# Mutating a minibinder against a DUF4440 domain protein

The binder covered a mostly loop-built surface on a DUF4440 domain-containing protein from Lactobacillaceae. One loop presented histidine, methionine, serine and phenylalanine, another presented arginine and isoleucine, and the adjoining strands added hydrophobic side chains. All structures and binding effects described here came from models, and none is an experimental result.

Target sequence: MEKNKAIDGYRQFNVAMRNSDVTTLKQLLSSDFTLTHMSGFVQPIDQWLAQIANGQMHYFSSREQSVNARAIKNGWQVTGNNIVNAQINRGIRTDWQLHTVMEIIEKDGIPVIQKAVVTPY

Starting binder sequence: MDEIRRRALEAARRIIEEGPEVYERERDALERAARSSKDEAQRQALLMLLAFGGINPDPSNLRRFLRRSGLDQ

In silico complex, binder last:
């Protein structure tokens, strides 16, 4: 798998997320995908996608500040810094500076995001 | 000012110690503190609690954020 294909996967994730596009997100993510939120909460895929669909996780925009990728055994670790405007649960709609680390692995010739770990920067 | 900060610290401690079910009782105090805080690190910690304090959070992660913000002292 080419490095640029892994970076495109990262970018497609962010576009789908800011559009509340759970159908595209489900296509990009492994069935056992987890999202580690900046709080440390590890959330399974079905729960996270349901919360996007019902508005509990509402991502209004995601502006990429940087992205890079490092080769791993079966794919790429993609690391990006984005400014994400979001209203999470009953919180205040706020700009978050988010550092995201993704493992993107080739599965049957298709890039699939295995997990994402998000921390503030 | 000091009373708002003190109340917010109490609210954060209760959410960590008693669990997310007390979030509904404490949310308004956290929101008032977040909207009035002039310390950016404290404001970010309060916004984090507002966003995630109502779901079953890992108490160690919440304590870590409070320590980094200075809210726990």
């Amino acid at each position: 798998m080419e490095k640029n294909k892994a970076i495109d996967g990262y970018r497609q994730f962010n576009v789908a997320m800011r559009n509340s596009d759970v159908t595209t997100l489900k296509q990009l993510l492994s069935s056992d995908f987890t999202l580690t939120h900046m709080s440390g909460f590890v959330q399974p895929i079905d729960q996270w996608l349901a919360q996007i669909a019902n508005g509990q996780m509402h991502y209004f925009s995601s502006r990429e500040q940087s992205v890079n990728a490092r080769a791993i055994k079966n794919g790429w670790q993609v690391t990006g810094n984005n400014i994400v405007n979001a209203q999470i649960n009953r919180g205040i709609r706020t700009d978050w500076q988010l550092h995201t680390v993704m493992e993107i692995i080739e599965k049957d010739g298709i890039p699939v995001i295995q997990k994402a770990v998000v921390t503030p920067y | 000012m000091d009373e708002i900060r003190r109340r917010a610290l109490e609210a954060a401690r209760r959410i960590i110690e008693e669990g997310p079910e007390v979030y509904e009782r404490e949310r308004d105090a956290l929101e008032r503190a977040a909207r009035s805080s002039k310390d950016e690190a404290q404001r970010q910690a309060l916004l984090m609690l507002l966003a995630f304090g109502g779901i079953n959070p890992d108490p160690s992660n919440l304590r870590r954020f409070l320590r980094r913000s200075g809210l726990d002292q």

The 73-residue binder faced this surface with helices 2, 3 and 4 and the loop after helix 3. Each design was made from the incumbent, the best design up to that point, and compared with it. The starting binder was the first incumbent.

## L50Y

Binder L50, in helix 3, rested against target I92. Replacing it with tyrosine was predicted to be harmful, and the starting binder stayed. The complex could not be modelled reliably, so the new contacts were unknown. A rigid, polar-tipped ring may have suited I92 less well than leucine did.

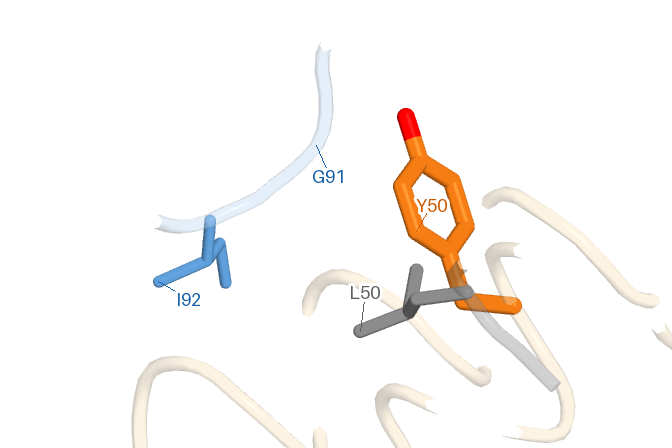
L50Y beside target G91 and I92, with the old side chain gray, the new one orange and target residues blue. Only one of the repeated predictions is pictured each time, with dashes for its possible hydrogen bonds; the discussion ignores those that don't recur across predictions.

## E24P and R35P

In binder helix 2, E24 formed a salt bridge with target R90, and R35 lay against target I92. With proline at both positions, the design was predicted to bind much more weakly and was dropped. No dependable binding arrangement emerged. Proline lacks a backbone NH, so these mutations probably strained the helix besides removing the salt bridge.

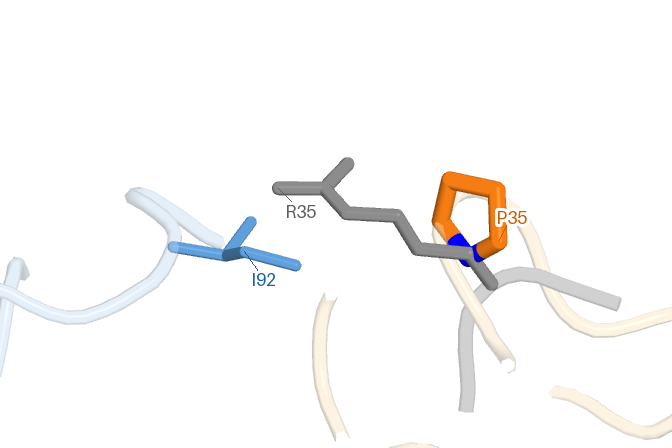
R35P beside target I92.

## A51G and F52I

Binder A51, in helix 3, touched target I88 and made a backbone hydrogen bond to target N89. Its neighbor F52 contacted target H37, M38, S39 and I88. Together, the mutations were predicted to be very harmful and were discarded. The binder's placement became uncertain. Glycine and β-branched isoleucine both favor helices less than the residues they replaced, and the aromatic ring was gone, so either could have been responsible.

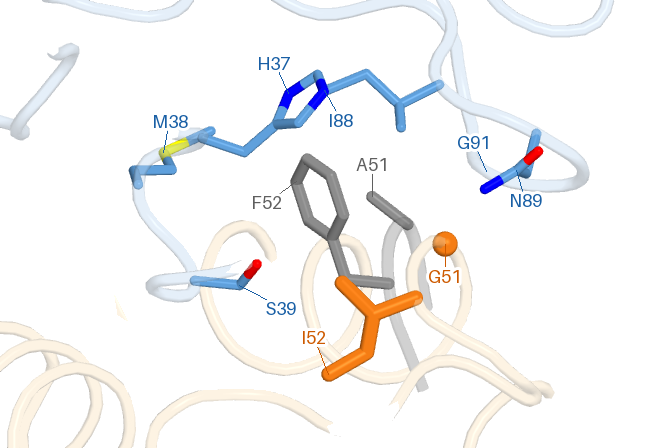
A51G and F52I near target H37, M38, S39, I88 and N89.

## F52W and N61Q

Binder F52 sat among target H37, M38, S39 and I88, while N61, in helix 4, touched target G40. This design was predicted to bind more tightly and became the incumbent. W52 kept target H37, S39 and I88, gave up M38, and reached F41 and M57. Q61 moved to target S39. The larger indole plausibly covered more hydrophobic surface, although the two mutations were not tested separately.

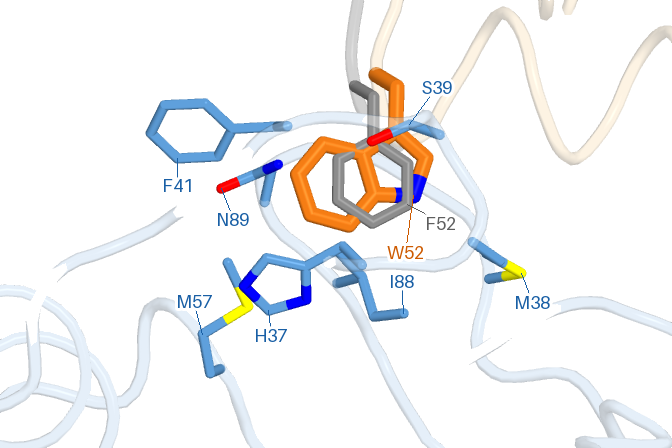
F52W among target H37, M38, S39, F41, M57 and I88.

## E31L

Binder E31, in helix 2, only grazed target I92. Leucine here was predicted to weaken binding and was not kept. L31 did settle against I92, but binder R35 lost its own contact there, and the hydrogen bond from binder A51 to target N89 disappeared. The new hydrophobic contact may simply have displaced an existing one.

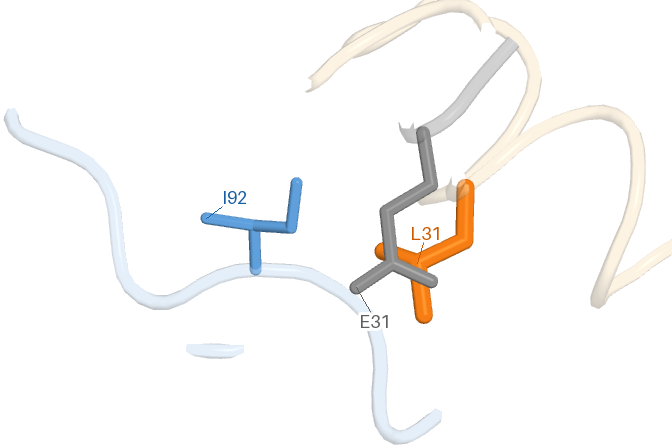
E31L beside target I92.

## N56D

Binder N56, in the loop after helix 3, had no consistent contact with the target. Aspartate was predicted to be very helpful, and this design took over as incumbent.

Binder D56 and P57 now both lay against target F41. Binder W52 picked up target M38, and E24 nestled against target R90. In exchange, binder L47 left target T94, Q61 left target S39, and A51 lost its hydrogen bond. D56 formed no salt bridge with the target. Aspartate often organizes turns by accepting hydrogen bonds from nearby backbone, so it may have set the loop in a shape that fitted F41.

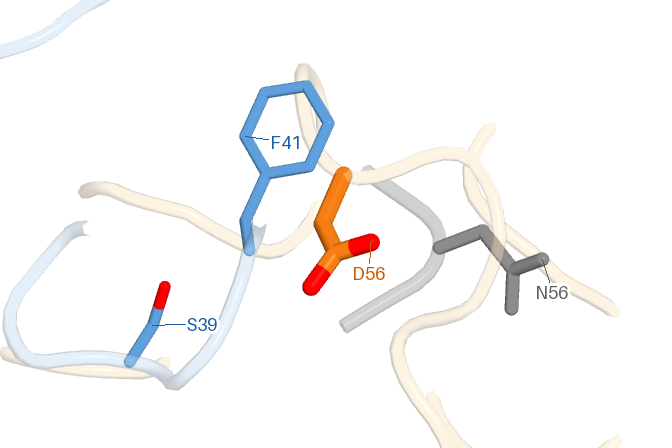
N56D near target S39 and F41.

## R35D and R64W

Binder R35 leaned on target I92, and R64, in helix 4, just brushed target M38. Much weaker binding was predicted for this pair, leaving the incumbent in place. W64 found target P120, but D35 hardly reached I92. Binder Y23 and E24 also lost their packing against target R90, and W52 left target M38. Aspartate probably could not replace arginine's long aliphatic stem, and the tryptophan may have nudged the binder aside.

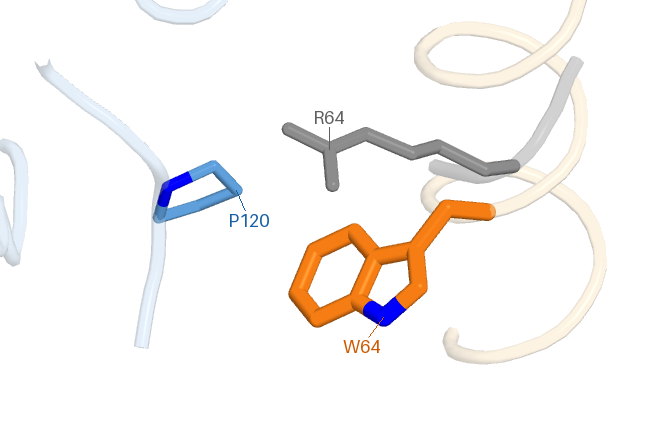
R64W near target P120, with the old binder superimposed on the new pose.

## D56E

Binder D56 rested on target F41. Lengthening it to glutamate was predicted to be very harmful, so aspartate stayed. E56 made no lasting target contact, and binder P57 also came away from F41. Since the charge was unchanged, aspartate's advantage likely depended on its short reach as well.

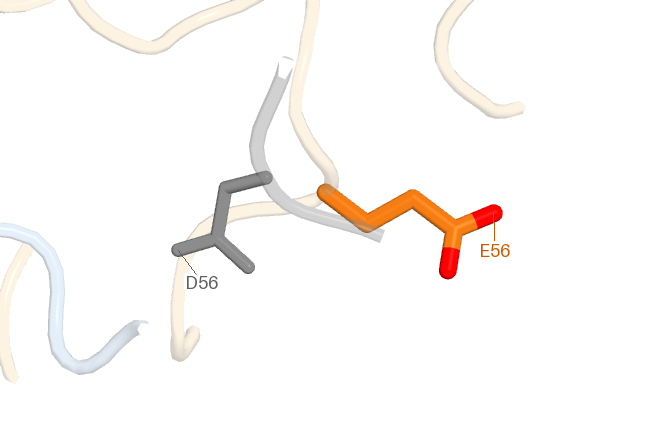
D56E, with the old binder superimposed on the new pose and no target residue close enough to draw.

## M48F and Q61M

Binder M48, in helix 3, contacted target M38, S39 and W96, while Q61 now touched target G40. The resulting design was predicted to bind far more weakly and was set aside. F48 kept the same partners, and M61 reached target S39 and P120. However, binder D56 left target F41, and Y23 and E24 no longer lay against target R90. The stiffer ring or the relocated side chain at 61 may have disturbed those distant contacts.

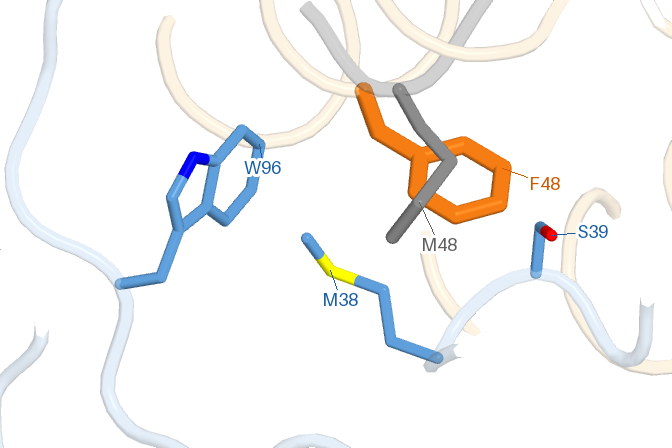
M48F beside target M38, S39 and W96.

## L50N and Q61L

Binder L50 bordered target I92, and Q61 bordered target G40. The combination was predicted to be strongly harmful and was not carried forward. N50 hydrogen-bonded to the I92 backbone, and L61 stayed on G40. Again binder D56 lost target F41, and Y23 and E24 lost their packing on target R90. A hydrogen bond may have been poor compensation for leucine's hydrophobic contact, though L61 could have contributed.

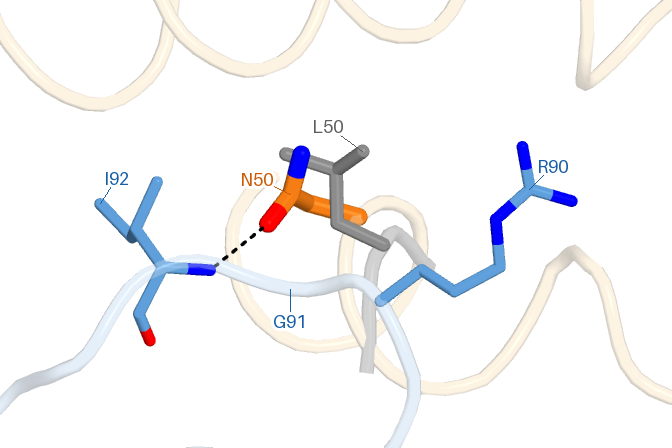
L50N near target R90, G91 and I92.

## W52V

Binder W52 spanned target H37, M38, S39, F41, M57 and I88. With valine as the only change, the design was predicted to bind much more weakly, and tryptophan remained. The complex had no trustworthy pose. Valine was probably too small to bridge this patch, which supported a role for the large ring as an anchor.

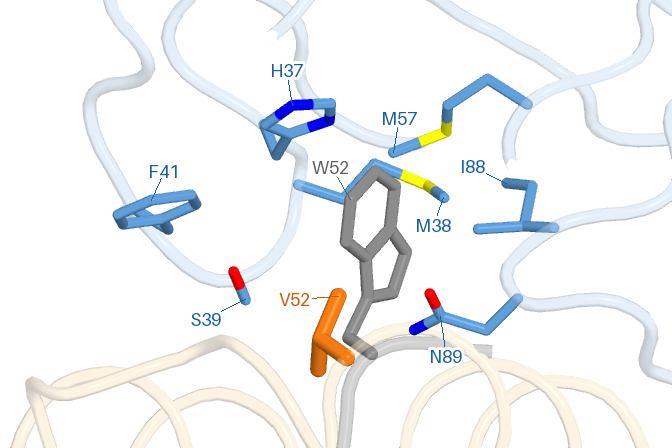
W52V among target H37, M38, S39, F41, M57 and I88.

## A51M and F65D

Binder A51 touched target I88, and F65, in helix 4, touched target S39. These mutations were predicted to do considerable harm, and the incumbent stood. M51 extended to target M38 and W96 while keeping I88, but D65 made no stable contact. Binder E24 lost its salt bridge to target R90, and Y23 slid from R90 to target N89. Methionine may have wedged the surfaces apart, or losing the phenyl ring may have loosened helix 4.

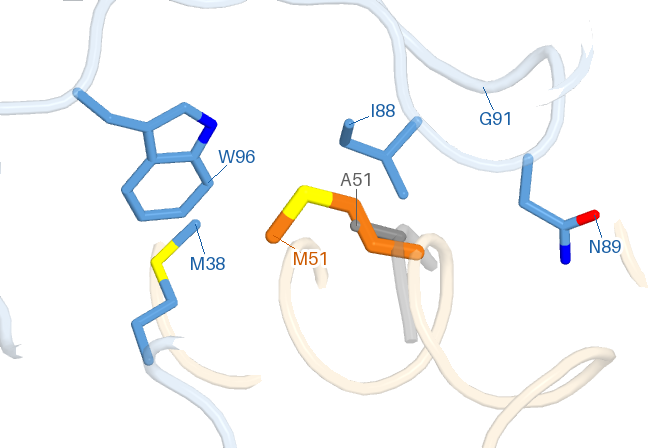
A51M near target M38, I88 and W96.

## R27Q and L47N

Binder R27, in helix 2, lay along target R90 and hydrogen-bonded to its backbone despite their like charges. L47, in helix 3, contacted target I92 and W96. Predicted binding was far weaker with both mutations, and neither was kept.

The binder shifted on the target. Q27 still touched and hydrogen-bonded to R90, while N47 met target G91, I92 and W96 and bonded to the I92 backbone. Binder D28 and E31 replaced E24 as salt-bridge partners of R90, and L50 left I92. The added polar contacts apparently could not make up for the displaced hydrophobic packing.

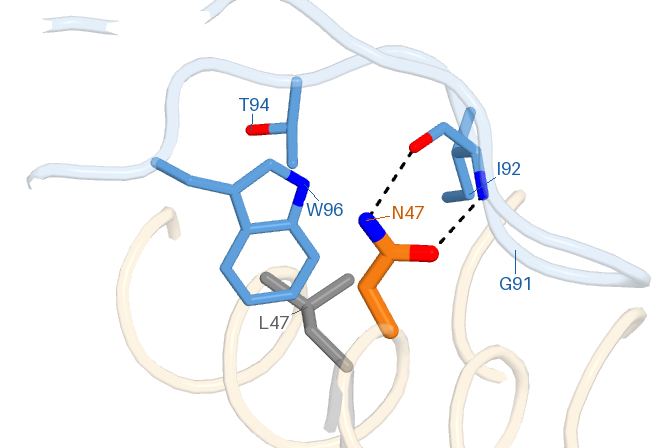
L47N near target G91, I92, T94 and W96.

## D56P

The incumbent's D56 lay against target F41. Proline was predicted to be highly harmful here and was rejected. With the binding pose unresolved, new contacts could not be assigned. Proline restricts the backbone and has no hydrogen-bonding side chain, so it may have prevented the loop shape that aspartate supported.

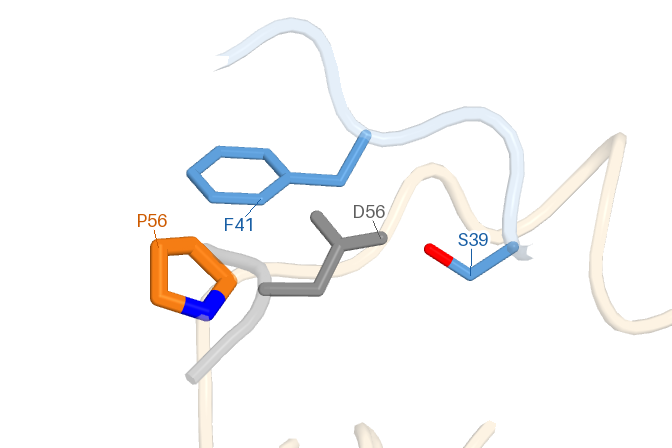
D56P near target S39 and F41.

## E24D and Q61N

Binder E24 both lay against target R90 and formed a salt bridge with it, while Q61 touched target G40. Shortening both side chains was predicted to be helpful, giving a new incumbent. D24 kept the salt bridge without the packing, N61 restored the starting residue and stayed on G40, and binder L50 gained target G91. Shorter side chains may have lost less freedom on binding, but these small contact changes did not clearly explain the gain or assign it to either mutation.

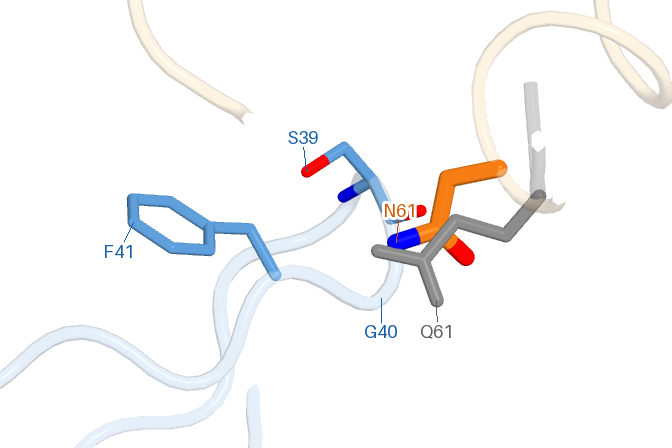
Q61N near target S39, G40 and F41.

## D56Y

Binder D56 still adjoined target F41. The tyrosine design was predicted to bind far more weakly, so D56 was retained. Although two aromatic rings can stack, Y56 found no steady partner. Binder P57 left F41, L50 left target G91, and F65 left target S39. This again suggested that position 56 mattered mainly for loop geometry.

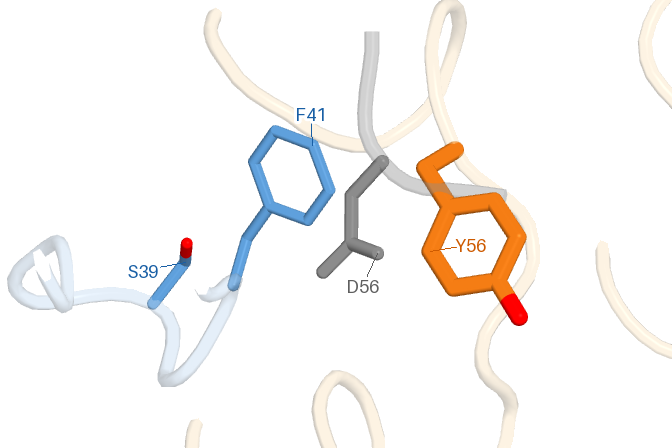
D56Y near target S39 and F41.

## A51N and R64Q

Binder A51 sat against target I88, and R64 now hydrogen-bonded to the backbone of target S39. The pair was predicted to be harmful and was not adopted. N51 kept I88 and added a hydrogen bond to the backbone of target I92, whereas Q64 lost steady contact. Losing the arginine's bond or placing an amide in hydrophobic surroundings could each account for the result.

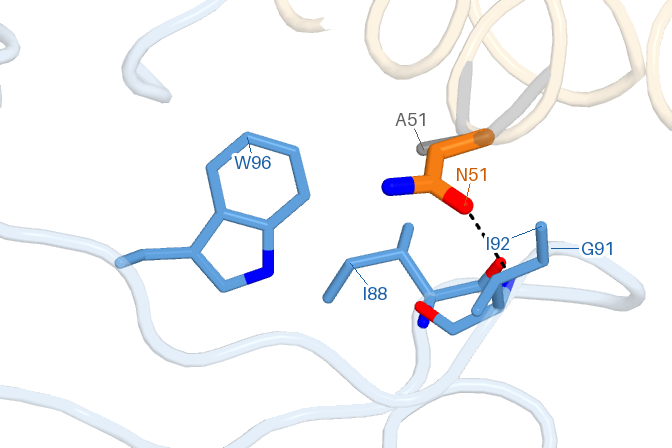
A51N near target I88, G91, I92 and W96.

## M48Y and W52A

Binder M48 touched target M38 and W96, and W52 covered target H37, M38, S39, F41, M57 and I88. This design was predicted to bind much more weakly and did not displace the incumbent. Y48 kept methionine's partners and added a hydrogen bond to target S39, but A52 held no consistent contact. Binder I55 moved toward target M57 and I88, perhaps partly filling the vacancy. As with valine, losing the indole was the likely main cost.

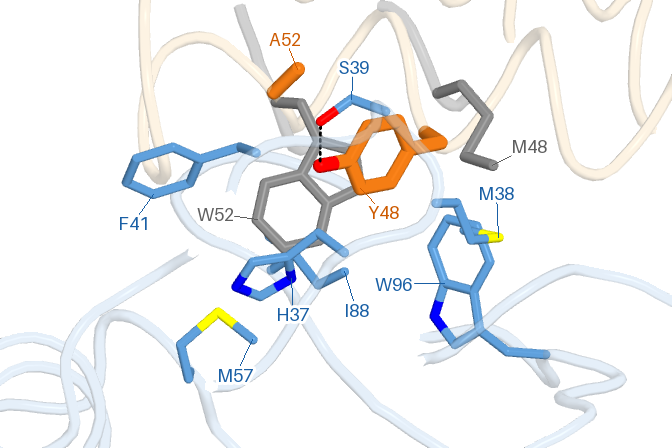
M48Y and W52A near target H37, M38, S39, F41, M57, I88 and W96.

## What this target wants from a binder

The best design overall came from the E24D and Q61N step. It differed from the start by E24D, F52W and N56D and was predicted to bind much more tightly.

Final binder sequence: MDEIRRRALEAARRIIEEGPEVYDRERDALERAARSSKDEAQRQALLMLLAWGGIDPDPSNLRRFLRRSGLDQ

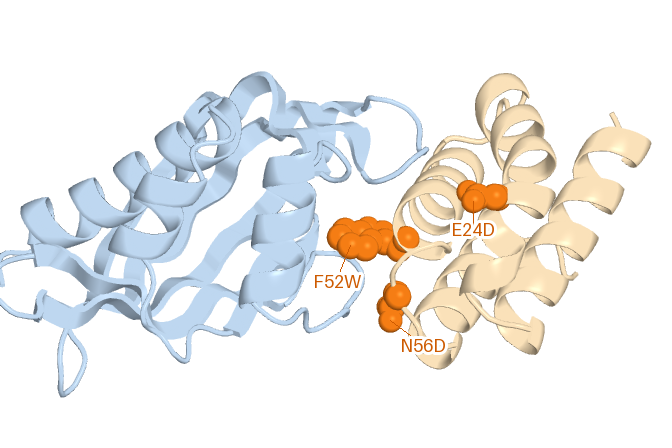
The final complex, with the target pale blue, the binder pale orange and side chains that differ from the start as orange spheres.

The predictions favored a large aromatic at binder position 52, with tryptophan spanning the target patch from H37 to F41, M57 and I88. They also favored aspartate at binder position 56, in the loop where I55, D56 and P57 met target F41. Asparagine, glutamate, proline and tyrosine all fared much worse there.

Around target I88, I92 and W96, the preferred design kept aliphatic side chains at binder L47, M48 and L50, a small A51, and the long stem of R35. Target R90 was held by an acid at binder position 24, flanked by Y23 and R27. Binder N61, R64 and F65 covered target S39 and G40. Most of these preferences rested on paired mutations and were less certain.

The predictions argued against prolines in helix 2, a small residue at binder position 52, and trading hydrophobic packing for hydrogen bonds near target I92. Added bulk or extra contacts generally failed to help when the binder's existing hold on target F41, R90 or I92 loosened.